# Designing a minibinder against FabG

The target was bacterial FabG, the 3-oxoacyl-(acyl-carrier-protein) reductase of fatty acid synthesis. Its site comprised exposed β-strands, flanking helices and nearby loops.

Target sequence: MNNAGVTRDNFILRMKEEDWDRVLGVNLKGAFNCTKSAARVMIKNRSGRIINISSVVALIGNSSQANYCAAKAGLIGLTRAMAKELGPRNITINAVAPGFITTEMTLGLPEELKKEMLSQIPLKKFGAPDEVAELVAFLASDAARYISGQTIAVDGGMSCS

Starting binder, 63 residues: MSKLKEVSDEQLKEIAKSVAKIYEKNPGKSSALQYKYKGSPVFILFPGENPEEQLEELEKELN

A model of the two together, with the target as the first chain:
């Protein structure tokens, strides 16, 4: 799984409060602070778009990542809250949740592991970086002016089950 | 605001493509991409290991 942000994975009984606080502080509080700063500019400009880069695990969870999944799920709530609050100022806020994306690292994985990953994807292939980029560019464009508060997976159907 | 650079349609797509490259080369590293597109501010946010640094860079760009 391509992760954005910081992870401190552990079995729940061994997960320290320090690691919980760190992961939420970086991944959720960090997004809050950046959103607050961006909003200041956008309110003055009476327009703007925020696109948060999340992960499919915000939608489906992942074992040993209770802190990370909680932070990423919290980002969904933050996106929705800010979309409602800033919408009257002509500002949209959305999140993109990529699934398994082809990179040099994923291409180098053992074939057995790649086969297992592909079994979780209805389209039976990894996504391409360009496919994520097209959605991001669309959400930034005027064509997406009526789309706000959404978290949109780019995951080959992985999260819809 | 004074530091946000206007970008074309083609430049916006190139910036968006860097999203996946940032993932590939620097997993877990923070990045905030910010531009103007047709006069409107656009922020693409990746939370990372140094949220305070990410925020400071963003605020420098805005001021």

The binder's second strand paired with the backbone of target Arg49, Ile51 and Ile53, with a binder helix on either side. All structures and effects on binding were computed, not measured. Each mutant was built on the baseline, the best design up to that point, and every edit refers to the binder.

## 1. Positions 20 and 40

Against the baseline, Ala20 to Phe with Ser40 to Lys was predicted to leave binding about unchanged. Phe20, in the first helix, reached beyond target Pro129 to Pro98, Ile101 and Val132. Lys40 exchanged a hydrogen bond to target Ser47 for a salt bridge with Asp142, but lay near the positive Arg49. The pose shifted and other contacts disappeared, perhaps cancelling the gains. Neither edit was kept.

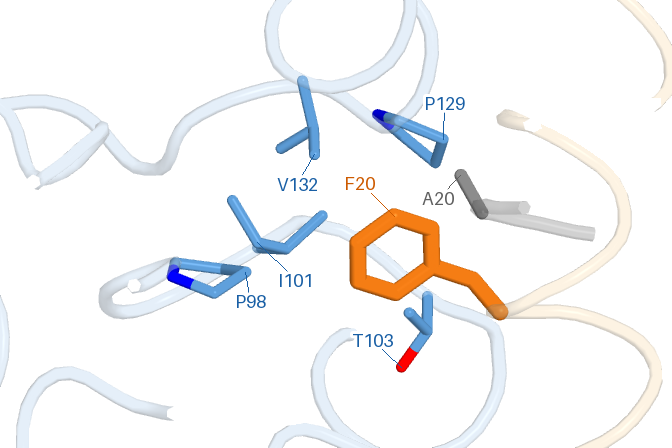
Ala20 to Phe near target Pro98, Ile101, Pro129 and Val132, with the old side chain gray, the new orange and the target blue. Dashes in these pictures mark polar contacts in a single prediction; the text counts only contacts that most of the models share.

## 2. Position 36

Where Lys36 to Arg was made, predicted affinity was roughly preserved. This first-strand residue went from grazing target Asn45 to hydrogen-bonding with it, but the pose moved and Gly39 lost its own bond to that asparagine. Lys36 stayed.

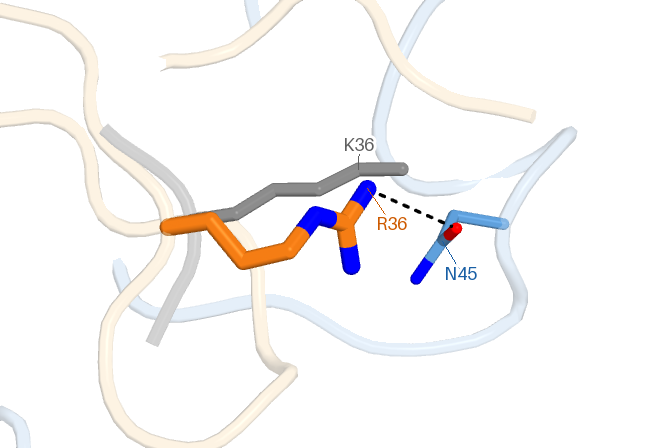
Lys36 to Arg beside target Asn45.

## 3. Position 37

Tyr37 to Phe tended to worsen modelled binding. The first-strand tyrosine had rested on target Ser141. Without its hydroxyl no reliable pose emerged, which that contact alone did not explain. The edit was dropped.

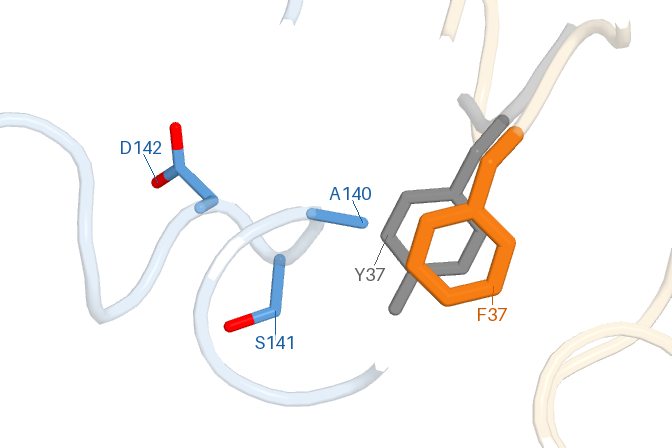
Tyr37 to Phe near target Ala140, Ser141 and Asp142.

## 4. Positions 19 and 20

Val19 to Pro with Ala20 to Lys was predicted to make a poorer binder, and its placement was uncertain. Val19 had lacked a stable contact, while Ala20 had touched target Pro129. Proline may have disrupted the helix, or lysine may have suited the nonpolar patch badly. Both were discarded.

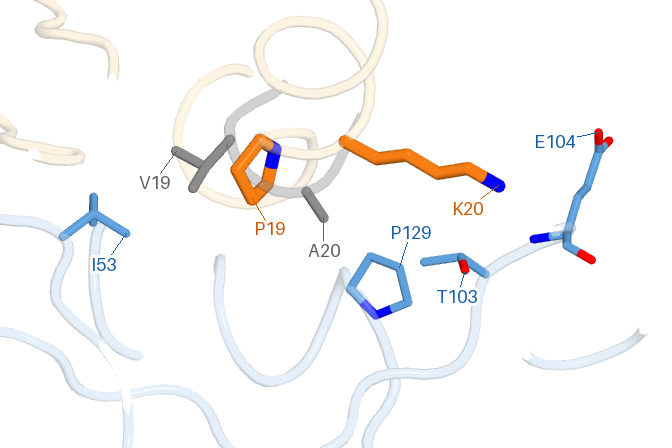
Val19 to Pro and Ala20 to Lys, overlaid on the earlier pose near target Ile53, Glu104 and Pro129.

## 5. Positions 20, 24 and 30

With Ala20 to Phe, Glu24 to Met and Ser30 to Ala, computed affinity slipped and the binder could not be placed reliably. Glu24 had only brushed target Thr103, and Ser30 had held no lasting contact. Phe20 had been tolerated in mutant 1, casting suspicion on the other edits or the combination. None was kept.

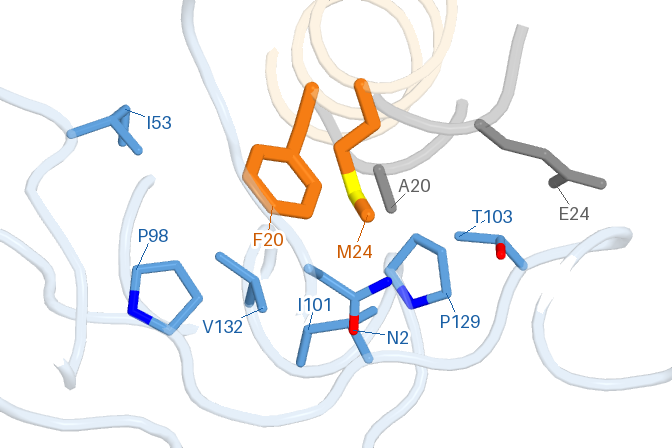
Ala20 to Phe and Glu24 to Met near target Ile101, Thr103 and Pro129.

## 6. Positions 20, 40 and 47

Ala20 to Phe, Ser40 to Lys and Pro47 to Asp together improved predicted binding. Much as in mutant 1, the pose shifted, Phe20 covered target Ile101, Pro129 and Val132, and Lys40 paired with target Asp142.

Only Asp47 distinguished the two mutants. At the end of the second strand, proline had lain against target Asn27 and Ala31, whereas aspartate formed a salt bridge with target Lys72. That charge pairing probably supplied the advantage in this background. All three edits entered the baseline.

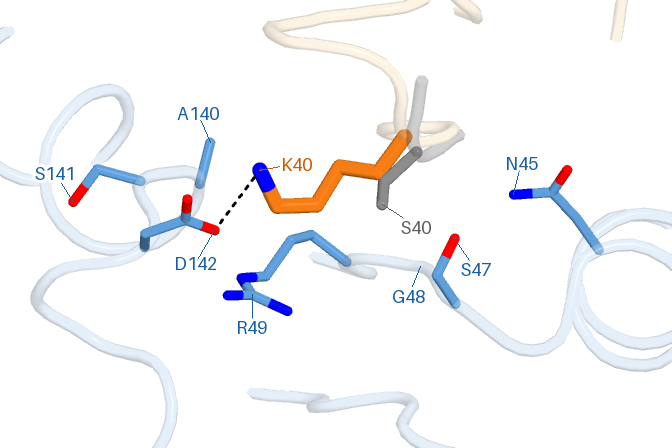
Ser40 to Lys near target Ser47, Arg49 and Asp142.

## 7. Position 12

Leu12 to Tyr was predicted to leave a far poorer binder. Leucine, in the first helix, had packed on target Ala137. Tyrosine added a hydrogen bond to that residue's backbone and reached Ala140, but binder Lys13 and Lys17 lost packing on the target. The bulky ring may have displaced the helix, and Leu12 was retained.

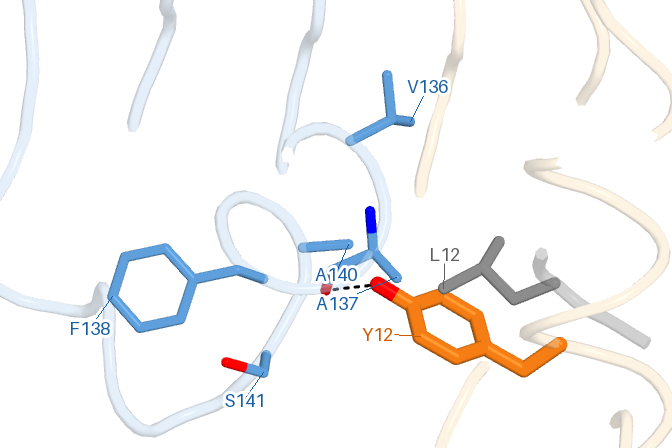
Leu12 to Tyr near target Ala137 and Ala140.

## 8. Positions 19 and 45

Where Val19 to Met and Leu45 to Met were made, modelled affinity fell. Met19 barely reached target Ile53, on which valine had packed in the baseline. Met45 preserved the strand pairing but lost leucine's contacts with target Thr35 and Ile50. Flexible, unbranched side chains perhaps fitted less snugly. Both were rejected.

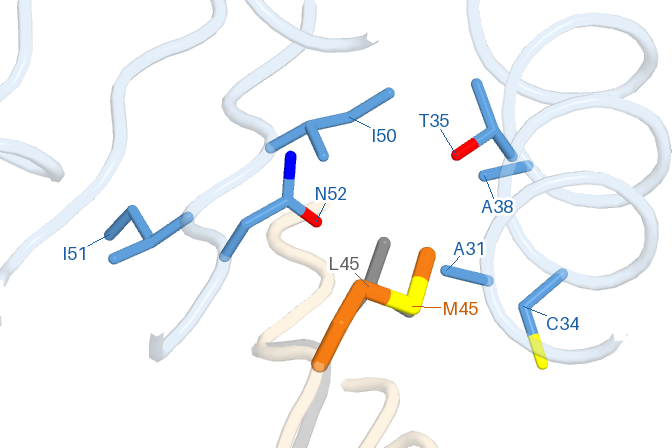
Leu45 to Met near target Cys34, Thr35, Ile50 and Asn52.

## 9. Positions 17, 40 and 46

Lys17 to Val, Lys40 to Arg and Phe46 to Tyr greatly worsened computed binding. Val17 gave up a salt bridge to target Asp130, and the more polar Tyr46 largely lost contact with target Ile53. Arg40 kept the bridge to target Asp142 and added a hydrogen bond to the backbone of Ala140. Either loss could have contributed, though no edit was isolated. The baseline stood.

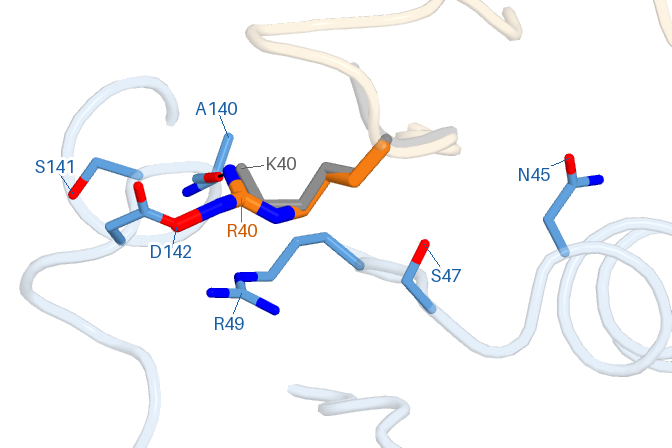
Lys40 to Arg near target Arg49, Ala140 and Asp142.

## 10. Positions 13 and 23

Lys13 to Pro with Tyr23 to Leu was predicted to give a much poorer binder, with no dependable pose. Lys13 had formed a salt bridge with target Glu134, and Tyr23 a hydrogen bond to the backbone of target Gly5. Neither replacement side chain could do the same, and proline may also have broken the helix. Neither was kept.

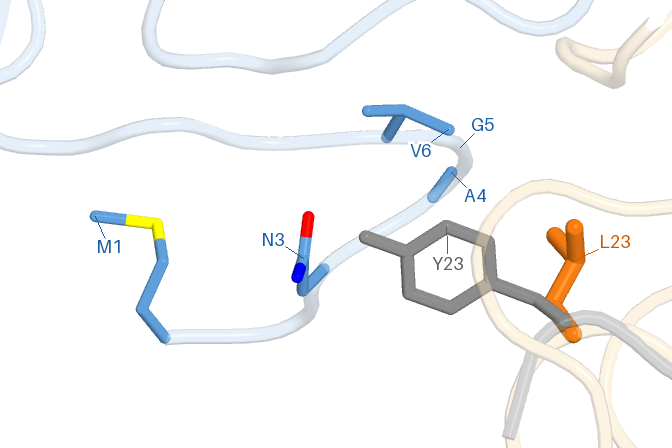
Tyr23 to Leu near target Met1, Ala4 and Gly5.

## 11. Positions 44, 45 and 46

With Ile44 to Thr, Leu45 to Lys and Phe46 to Tyr, predicted affinity dropped sharply and the pose became uncertain. The original strand residues had packed on a largely nonpolar surface including target Cys34, Ile50, Ile53 and Val136. Burying hydroxyls and a charge there was probably costly. All three were discarded.

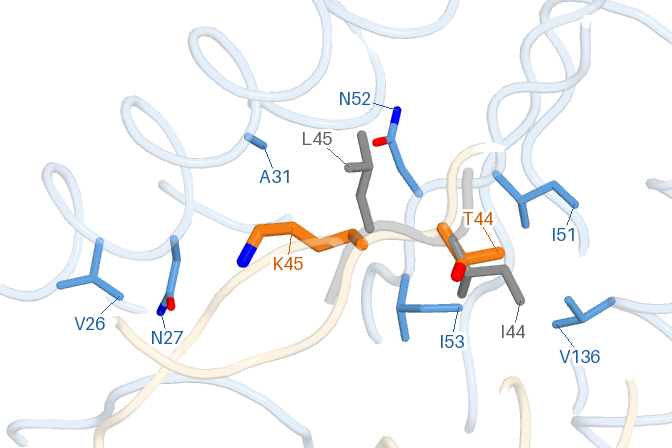
Ile44 to Thr and Leu45 to Lys near target Ile51, Ile53 and Val136.

## 12. Position 23

Tyr23 to Gln tended to improve modelled binding. This first-helix residue gave up packing on target Met1 and Gly5, along with its hydrogen bond, and settled against target Ala4. Binder Asp47 also gained contact with Ala4. The slimmer side chain may have let that loop sit closer, though the contacts offered no firm explanation. Gln23 joined the baseline.

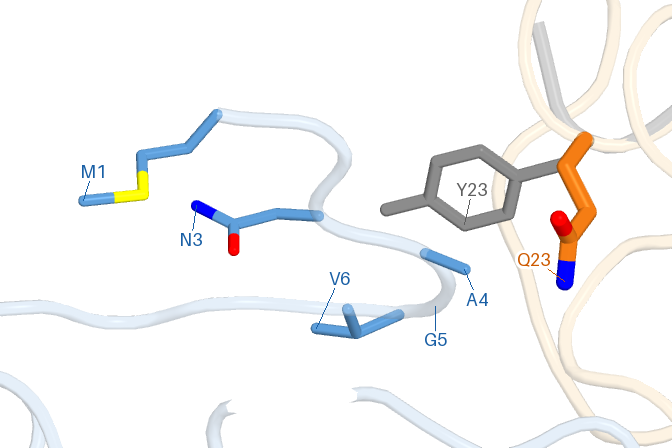
Tyr23 to Gln beside target Met1, Ala4 and Gly5.

## 13. Positions 1, 28 and 41

Met1 to Arg, Gly28 to Glu and Pro41 to Gly were predicted to leave a far weaker binder. Arg1 lost methionine's contacts with target Val41 and Asn45, while loop residue Glu28 gained a salt bridge to target Arg22. Gly41 still paired with the backbone of target Arg49 but lacked the ring that had packed on target Val41, Met42 and Asn45. Lost packing and a floppier strand were plausible causes. None was carried forward.

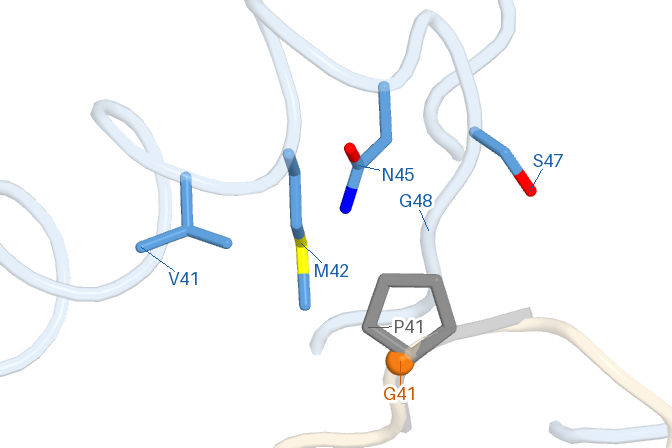
Pro41 to Gly near target Val41, Met42 and Asn45.

## 14. Position 37

When Tyr37 to Phe was made on this baseline, computed affinity was about preserved. Either ring packed on target Ala140 and Ser141, so the hydroxyl appeared dispensable here. The contrast with mutant 3 suggested that its effect depended on the rest of the interface. Tyr37 stayed.

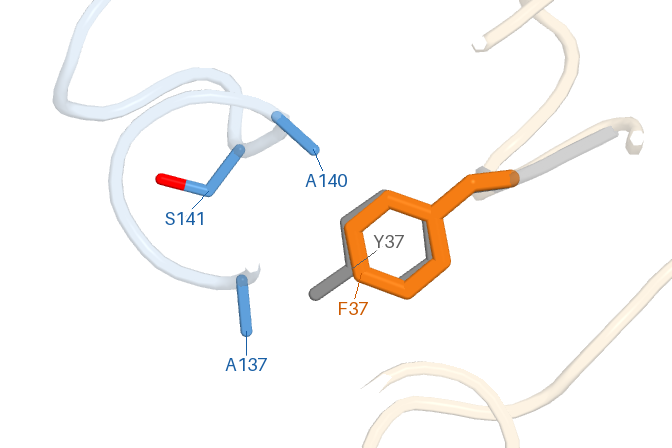
Tyr37 to Phe beside target Ala140 and Ser141.

## 15. Position 12

Leu12 to Thr greatly worsened predicted binding. Threonine still touched target Ala137, but binder Val19 lost target Ile53. Threonine is smaller, more polar and less helix-friendly than leucine. Taken with mutant 7, this suggested a need for a medium-sized aliphatic residue, and Leu12 remained.

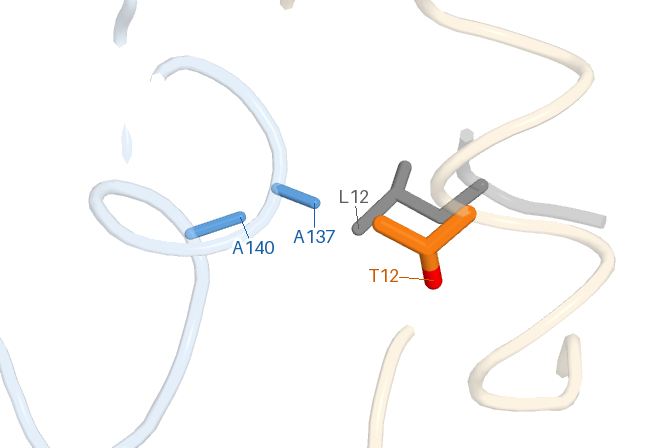
Leu12 to Thr near target Ala137 and Ala140.

## 16. Positions 22 and 30

Ile22 to Ala with Ser30 to Ala was predicted to leave binding much the same. Position 22 had no stable target contact in either form. Ala30 lost serine's hydrogen bonds to the backbone of target Asn27 and Ala31, but its own backbone bonded to Val26, perhaps compensating. Neither edit was adopted.

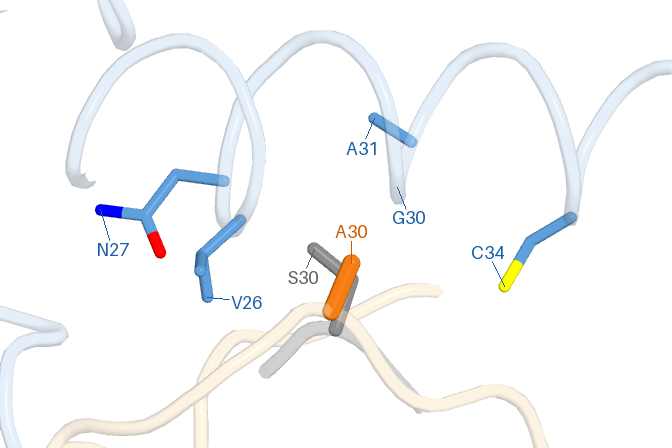
Ser30 to Ala near target Val26, Asn27, Gly30 and Ala31.

## 17. Positions 20 and 42

Where Phe20 to Val and Val42 to Tyr were made, modelled affinity fell steeply and no reliable pose remained. Valine probably covered less of the patch around target Pro129, while tyrosine may have crowded the strand's contact with target Arg49 and Ala140. The effects could not be separated, and both edits were dropped.

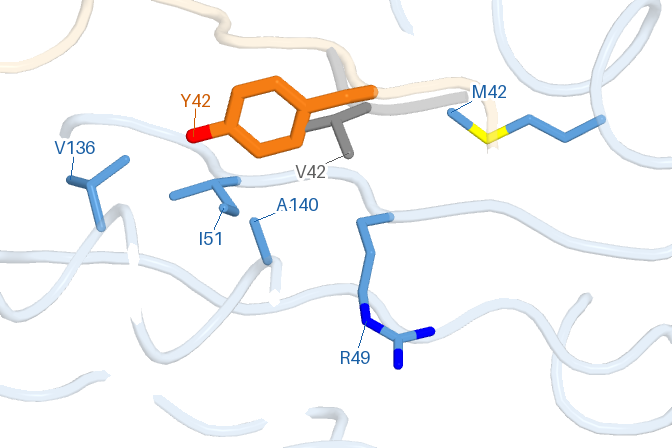
Val42 to Tyr near target Arg49, Ile51 and Ala140.

## 18. Position 1

Met1 to Lys tended to leave computed binding alone, although the binder's N-terminus lost contact with target Val41 and Asn45. That packing seemed dispensable, making its loss an unlikely explanation for mutant 13. Met1 stayed.

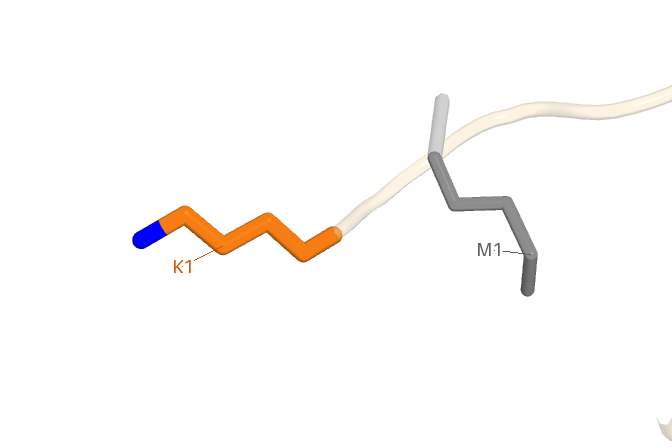
Met1 to Lys, with the old binder overlaid on the new pose and no target residue near enough to draw.

## 19. Positions 38 and 45

Against the baseline, Lys38 to Glu with Leu45 to Ile was predicted to make a better binder. Lys38, in a loop, had made no lasting contact. Glu38 packed on target Ser141 and Asp142 and hydrogen-bonded to the latter's backbone, despite their like charges. Ile45 kept the strand pairing and traded target Asn52 for Ala31, and its β-branching may have favored the strand. Both were kept, with the credit undivided.

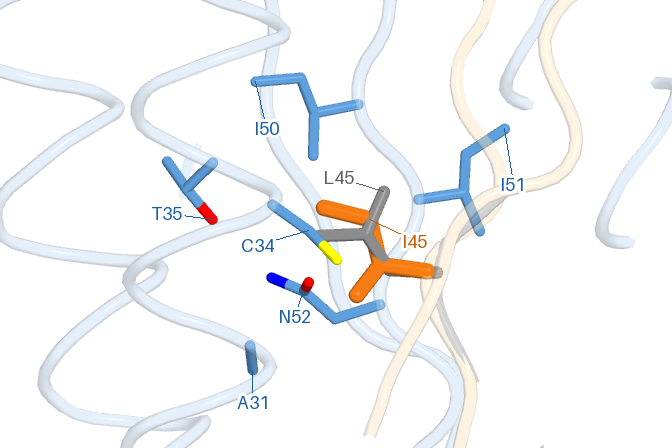
Leu45 to Ile near target Ala31, Cys34, Thr35 and Ile50.

## What FabG wants from a binder

Mutant 19 was the best design, with a confidently modelled interface and far better predicted binding than the start. It carried Phe20, Gln23, Glu38, Lys40, Ile45 and Asp47.

Final binder: MSKLKEVSDEQLKEIAKSVFKIQEKNPGKSSALQYKYEGKPVFIIFDGENPEEQLEELEKELN

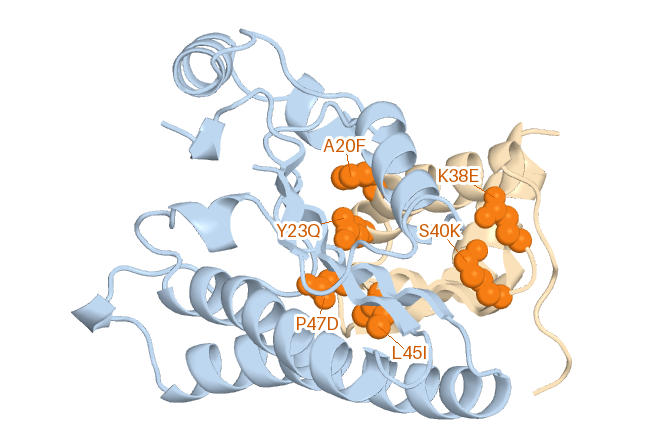
The final complex, with the target pale blue, the binder pale orange and the changed side chains as orange spheres.

The predictions favored a binder strand paired with target Arg49, Ile51 and Ile53 and lined with nonpolar side chains: Pro41, Val42, Phe43, Ile44, Ile45 and Phe46. Alongside it, the first helix did best with leucine at 12 against target Ala137, phenylalanine at 20 over the Pro129 patch, and glutamine at 23 beside Ala4.

Around this core, the favored designs paired charges. The best evidence was for binder Asp47 with target Lys72, while binder Lys13 met target Glu134 and binder Lys40 met target Asp142. Glu38 added a hydrogen bond to the target backbone.

The predictions argued against a bulky or small polar residue at 12. Less directly, since these edits came in groups, they disfavored proline within the first helix, glycine at 41, bulk at 42 and polar side chains at 44 to 46. An added hydrogen bond or salt bridge did not by itself ensure better predicted binding.